A glutamate on a surface loop was the most distinctive residue of this site on putative 2'-deoxynucleoside 5'-phosphate N-hydrolase 1 from Thermofilum pendens. Near it lay a largely nonpolar patch of proline, isoleucine and methionine side chains. The binder was an antibody Fv, numbered here sequentially along each chain. All structures and binding outcomes below were computed by a predictive model, and none was measured.

The target sequence was: MKVYLAAPMRGDRSALANVKKLLQALEERGYVVLTKHVADDVLDVEKGMTPREVFERDIRLLEEADVLVAEVSYPSLGVGFEIAYFLLRGKPVIALALRERLESVSAMIRGITWENFRLVAYSDVDEAIEKLDSMLPGSVDMQ

The starting design was: VH: QVQLVQSGAEVKKPGASVKVSCKASGYNVTLYEMHWVRQAPGQGLEWMGYIKPADGVTKYNEKFRGKATMTSDTSASTAYMELSSLRSDDTAVYYCARATFLSLLPYYWGQGTTVTVSS VL: DIVMTQSPSTLSASVGDRVTITCKASQDIDEDLAWYQQKPGKAPKLLISDATTLQSGVPSRFSGSGSGTEFTLTISSLQPDDFATYFCQQSYDTPVTFGQGTKLEIK

In the starting model, heavy CDR-H3 surrounded that glutamate, target E115. Heavy R98 formed a salt bridge with it, heavy T100 and Y107 rested against it, and heavy F101 made a backbone-to-backbone hydrogen bond to it while covering target P92, I94 and N116. Heavy L31 lay among target M1, D66, P92 and P137.

Step 1, heavy A54I+Y108N, was predicted to weaken binding greatly. Heavy A54 in CDR-H2 had rested on target P137, and heavy Y108 in CDR-H3 had grazed target E115. The mutant could not be placed reliably, so neither the bulkier isoleucine nor the lost ring could be singled out. The starting design remained the current lead.

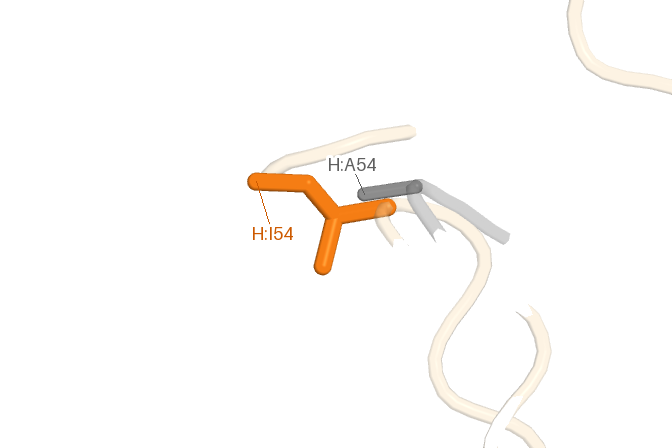
Heavy A54I is shown with the old binder laid onto the new pose, the old side chain gray and the new one orange; target residues, blue in close-ups, are too distant to appear here. In every panel, a dashed line is a polar contact in that particular model; the text counts only contacts that most of the models share.

Step 2, heavy V57K+L102G, gave a large predicted gain and became the current lead. In CDR-H2, heavy V57 had lacked a steady partner, whereas the long, positive lysine formed a salt bridge with target D141. In CDR-H3, glycine gave up the leucine's packing against target I94, R118 and M135 but kept the backbone hydrogen bond to R118, which needs no side chain. The new charge pair was a plausible cause, although this step could not separate the mutations.

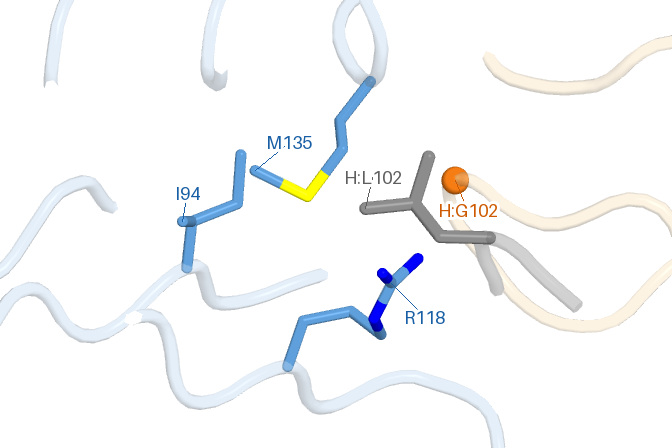
Heavy L102G is shown with target I94, R118 and M135.

Step 3, heavy T30K, left predicted binding about the same and was not kept. This CDR-H1 threonine had only brushed target P137, and lysine merely brushed target M1 as well, as might be expected at the rim of an interface. New contacts from heavy A54 and D55 to target V140 brought no evident benefit.

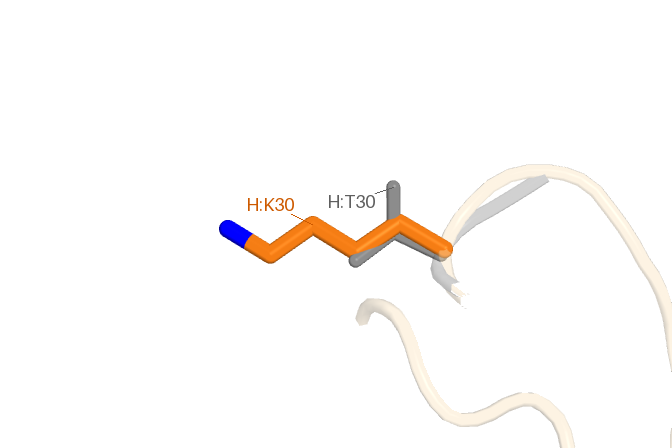
Heavy T30K is shown, with no target residue near enough to draw.

Step 4, heavy T100A, was predicted to strengthen binding and was carried forward. Both residues packed against target E115 from CDR-H3, so the contacts did not explain the gain. Possibly a small methyl group fitted beside the glutamate more easily than a branched side chain.

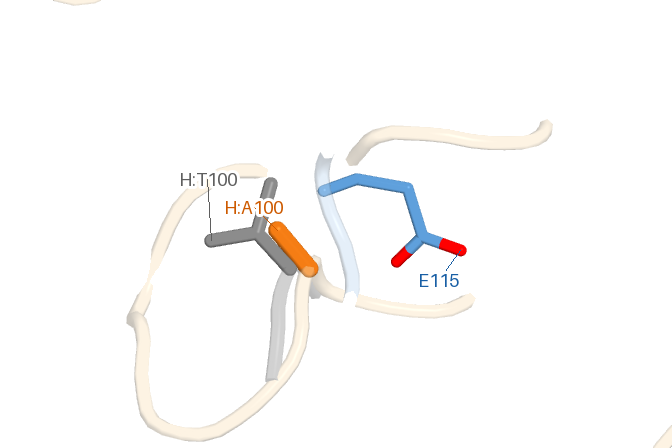
Heavy T100A is shown beside target E115.

In step 5, heavy R98N, predicted affinity was far lower, and the mutation was dropped. The CDR-H3 arginine had paired with target E115, and without it the model found no dependable binding arrangement. Asparagine is shorter and neutral, which suggested that arginine's reach and charge helped anchor the loop.

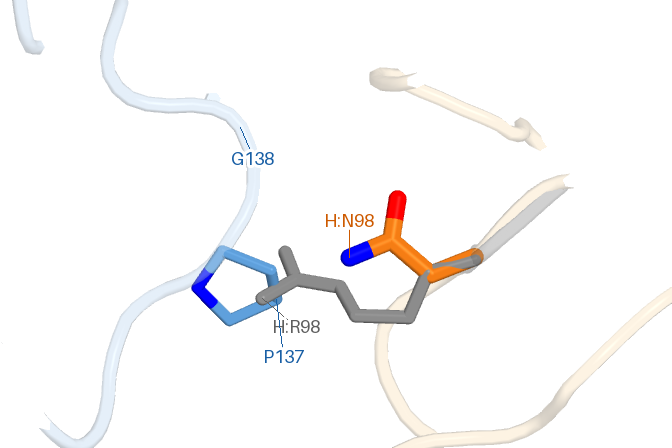
Heavy R98N is shown with target P137 and G138, the old binder laid onto the new pose.

Step 6, heavy D55S, made little difference to predicted binding, and the current lead stood. The CDR-H2 aspartate had leaned on target M142, while the smaller serine only skimmed target V140. Heavy K52 and K57 gained hydrogen bonds to target Q143, and heavy N28 lost one to target D66. These changes may have offset each other.

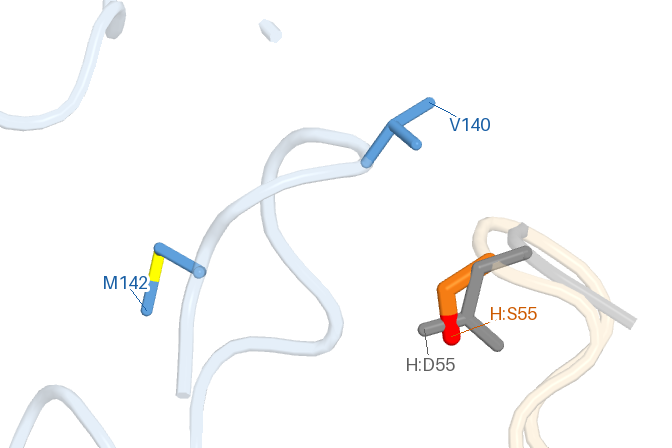
Heavy D55S is shown with target V140 and M142.

Step 7, heavy L31Y, underperformed in silico and was set aside. The CDR-H1 tyrosine kept the leucine's contacts with target D66, P92 and P137, exchanged target M1 for K91, and hydrogen-bonded to target D66. Heavy N28, however, lost its own bond to that aspartate, and heavy Y108 came away from target E115. The large ring may have disturbed its neighbours by more than new CDR-H2 contacts with target S139 and D141 could repay.

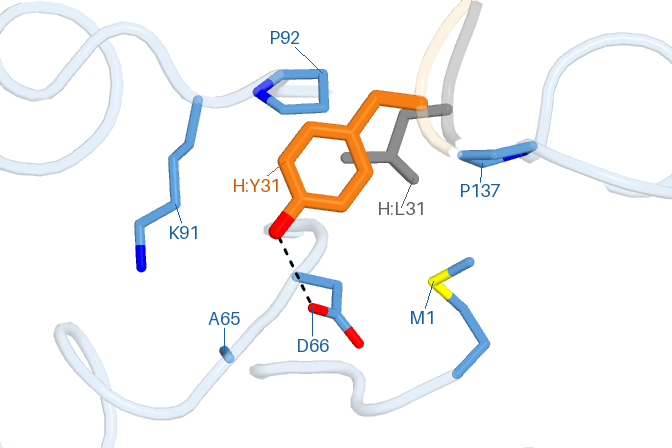
Heavy L31Y is shown among target M1, D66, K91, P92 and P137.

Step 8, heavy D55Y, produced a slight predicted gain and became the current lead. The side chain's packing partner shifted from target M142 to P137. Aromatic rings often stack well on proline, which could account for the small advantage.

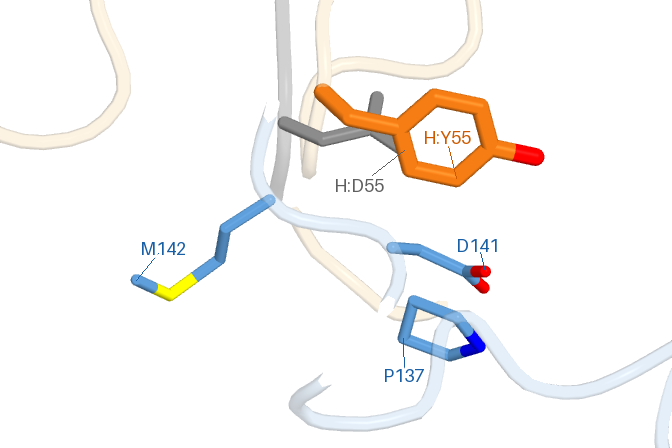
Heavy D55Y is shown with target P137, D141 and M142.

With step 9, heavy Y55N, predicted binding was weaker, so tyrosine stayed. Asparagine left target P137 to touch and hydrogen-bond with target D141. Heavy A54 also lost target P137, heavy L31 lost target M1, and heavy G102 lost its bond to target R118. The new polar contact apparently did not make up for this wider loosening.

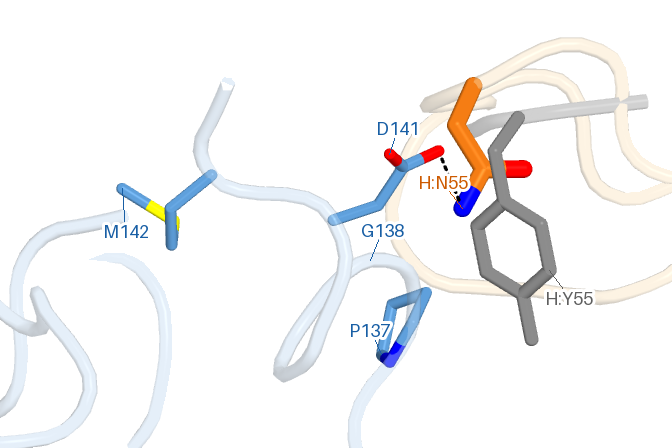
Heavy Y55N is shown with target P137, G138, D141 and M142.

Step 10, heavy Y55E, roughly matched the current lead in silico without replacing it. Glutamate preserved the packing on target P137, extended it to G138, and hydrogen-bonded to that glycine's backbone. A ring therefore seemed unnecessary if another side chain could lie along the same stretch of the target.

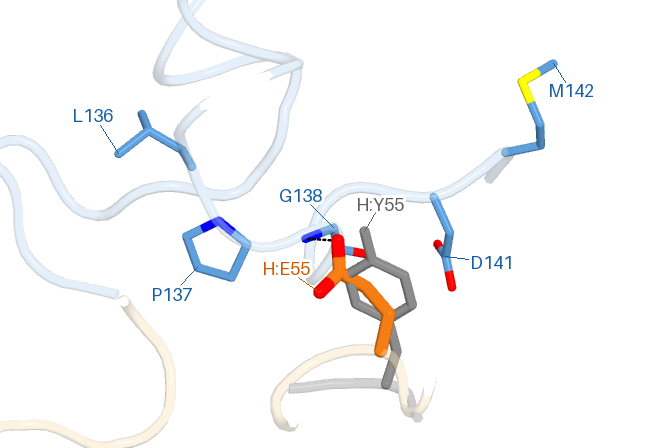
Heavy Y55E is shown with target L136, P137, G138, D141 and M142.

Step 11, heavy K52D + light D32Y, brought a predicted loss, and neither mutation was kept. Heavy K52 in CDR-H2 had scarcely reached target S134, whereas aspartate sat against target P137 and bonded to the backbone of target G138. Light position 32 in CDR-L1 went from no steady contact to a faint one with target R118. Heavy A54 and Y55 both left target P137 for other partners, and heavy L31 traded target D66 for V67. That rearrangement may have been costly, but the responsibility could not be divided.

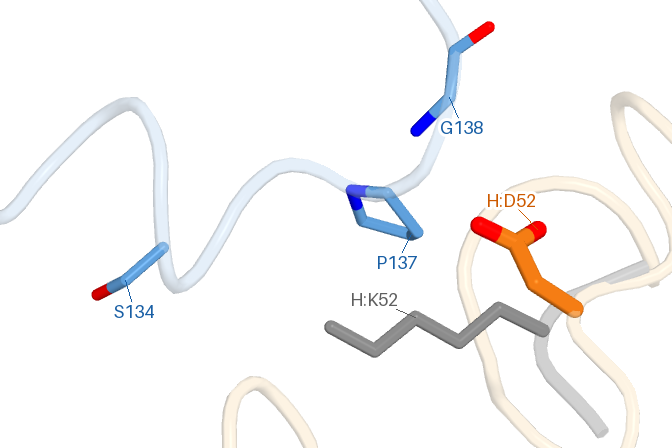
Heavy K52D is shown with target S134, P137 and G138.

Step 12, heavy Y32W+Y107R, was predicted to weaken binding sharply and was discarded. In CDR-H1, tryptophan pressed on target E115 and N116, which heavy Y32 had only lightly touched. In CDR-H3, arginine hardly reached target E115, against which heavy Y107 had packed. The bond from heavy G102 to target R118 also vanished, although heavy Y55 and K57 gained contact with target Q143. Either mutation could have upset the fit around the glutamate, and adding a complementary charge nearby did not produce a new salt bridge.

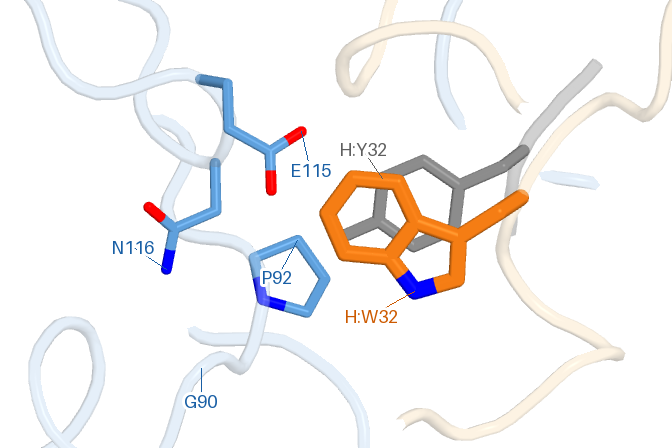
Heavy Y32W is shown with target G90, P92, E115 and N116.

In step 13, heavy L31F, predicted affinity was lower, and leucine was retained. Phenylalanine kept target M1, D66 and P92 and added V67 and P137. Heavy T30 and K52 gained contacts too, but heavy Y55 moved from target P137 to M142, and heavy A100 lost target E115. As with tyrosine at heavy position 31, a ring came with less packing on the glutamate, suggesting that bulk here shifted the seating of CDR-H3.

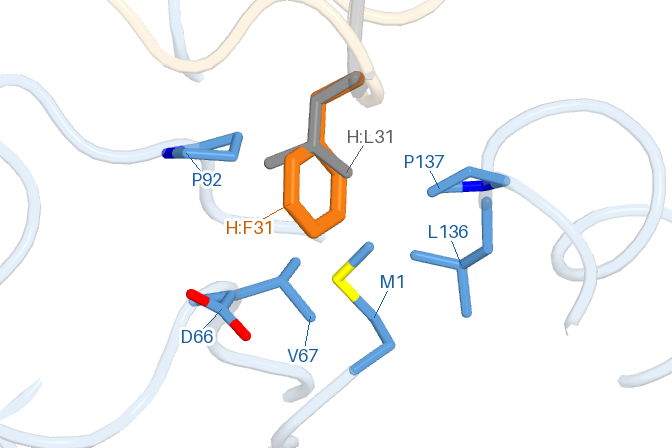
Heavy L31F is shown among target M1, D66, V67, P92 and P137.

Step 14, heavy G102L, left predicted affinity essentially unchanged, so glycine stayed. The restored leucine again covered target I94, R118 and M135, and the backbone bond to R118 persisted. Elsewhere, heavy Y32 met target P92, and heavy Y55 moved from target P137 to M142 and Q143. Since leucine and glycine fared alike, heavy V57K was the likelier source of the predicted gain in step 2, although the background had since changed.

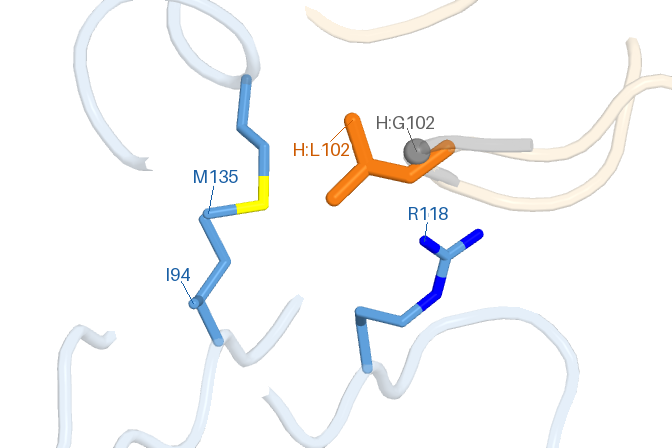
Heavy G102L is shown with target I94, R118 and M135.

Step 15, heavy N28Y, caused a large predicted loss and was rejected. The CDR-H1 asparagine had hydrogen-bonded to target D66, whereas tyrosine lay against target K91. Heavy A100 also lost target E115, and a salt bridge from heavy K57 to target D141 did not rescue the design. A short amide probably suited the aspartate better than a long ring did. Because the same hydrogen bond had disappeared harmlessly in step 6, tyrosine's bulk likely mattered too.

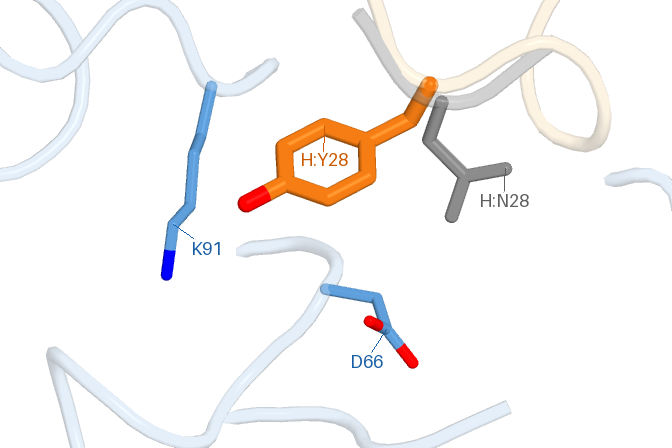
Heavy N28Y is shown with target D66 and K91.

Step 16, heavy L31M+Y55S, performed about as well as the current lead in silico and was not adopted. Methionine kept target M1 and P92 and exchanged D66 for V67 and P137, while serine left target P137 and only grazed D141 and M142. Heavy K52 gained a salt bridge to target D141, heavy Y32 met target P92, and heavy G102 lost its bond to target R118. Flexible methionine seemed easier to accommodate than a ring, though it was never tested alone.

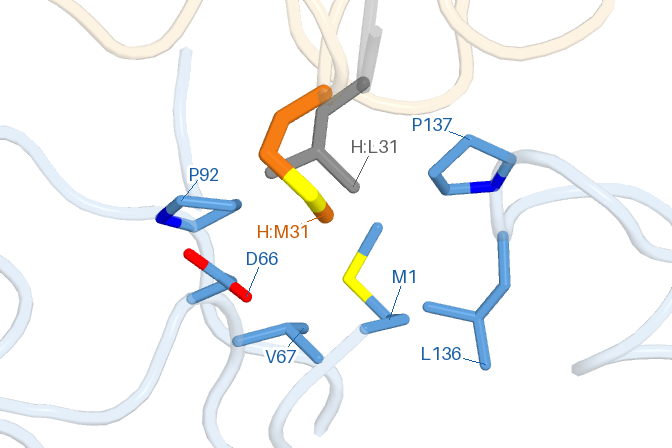
Heavy L31M is shown among target M1, D66, V67, P92 and P137.

Step 17, light T53S, had no appreciable effect on predicted binding, and threonine remained. Both residues packed against target T113 from CDR-L2, so threonine's extra methyl group appeared dispensable. Added contacts from heavy Y32 to target P92 and from heavy Y55 to target M142 brought no clear advantage.

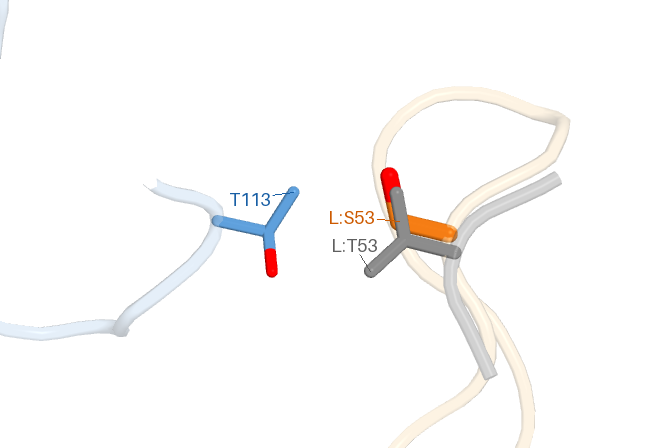
Light T53S is shown beside target T113.

The best design overall was the one from step 8, carrying heavy D55Y+V57K+T100A+L102G and an unchanged light chain. Its predicted binding was far stronger than that of the start, and its interface was modelled with confidence.

Its sequence was: VH: QVQLVQSGAEVKKPGASVKVSCKASGYNVTLYEMHWVRQAPGQGLEWMGYIKPAYGKTKYNEKFRGKATMTSDTSASTAYMELSSLRSDDTAVYYCARAAFGSLLPYYWGQGTTVTVSS VL: DIVMTQSPSTLSASVGDRVTITCKASQDIDEDLAWYQQKPGKAPKLLISDATTLQSGVPSRFSGSGSGTEFTLTISSLQPDDFATYFCQQSYDTPVTFGQGTKLEIK

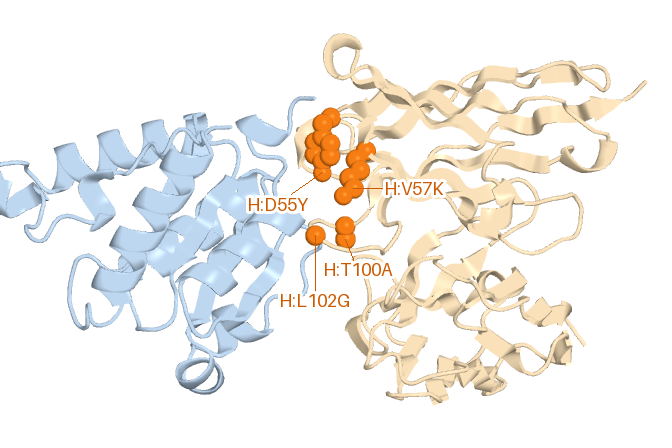
The whole final complex is shown with the target pale blue, the binder pale orange and the side chains that differ from the start as orange spheres.

The predictions favored a binder built around target E115, with arginine at heavy 98 for the salt bridge, a small alanine at heavy 100, and tyrosines at heavy 107 and 108 packed alongside. Those tyrosines were changed only in double mutants, so their individual worth stayed uncertain. Heavy F101, never varied, covered target P92, I94 and N116. Heavy 102 met target R118 through a backbone hydrogen bond and accepted glycine or leucine, while light 53 accepted threonine or serine.

Near target D66 and P92, the predictions favored a compact hydrogen-bonding asparagine at heavy 28 and a nonaromatic hydrophobic residue, leucine or perhaps methionine, at heavy 31. In CDR-H2 they mildly preferred a side chain at heavy 55 that could lie on target P137, such as tyrosine or glutamate. Lysine at heavy 57 probably helped, although its salt bridge to target D141 was absent from the final model. The changes to avoid were rings at heavy 28 or 31, loss of the arginine at heavy 98, and extra contacts that came at the expense of the fit around target E115.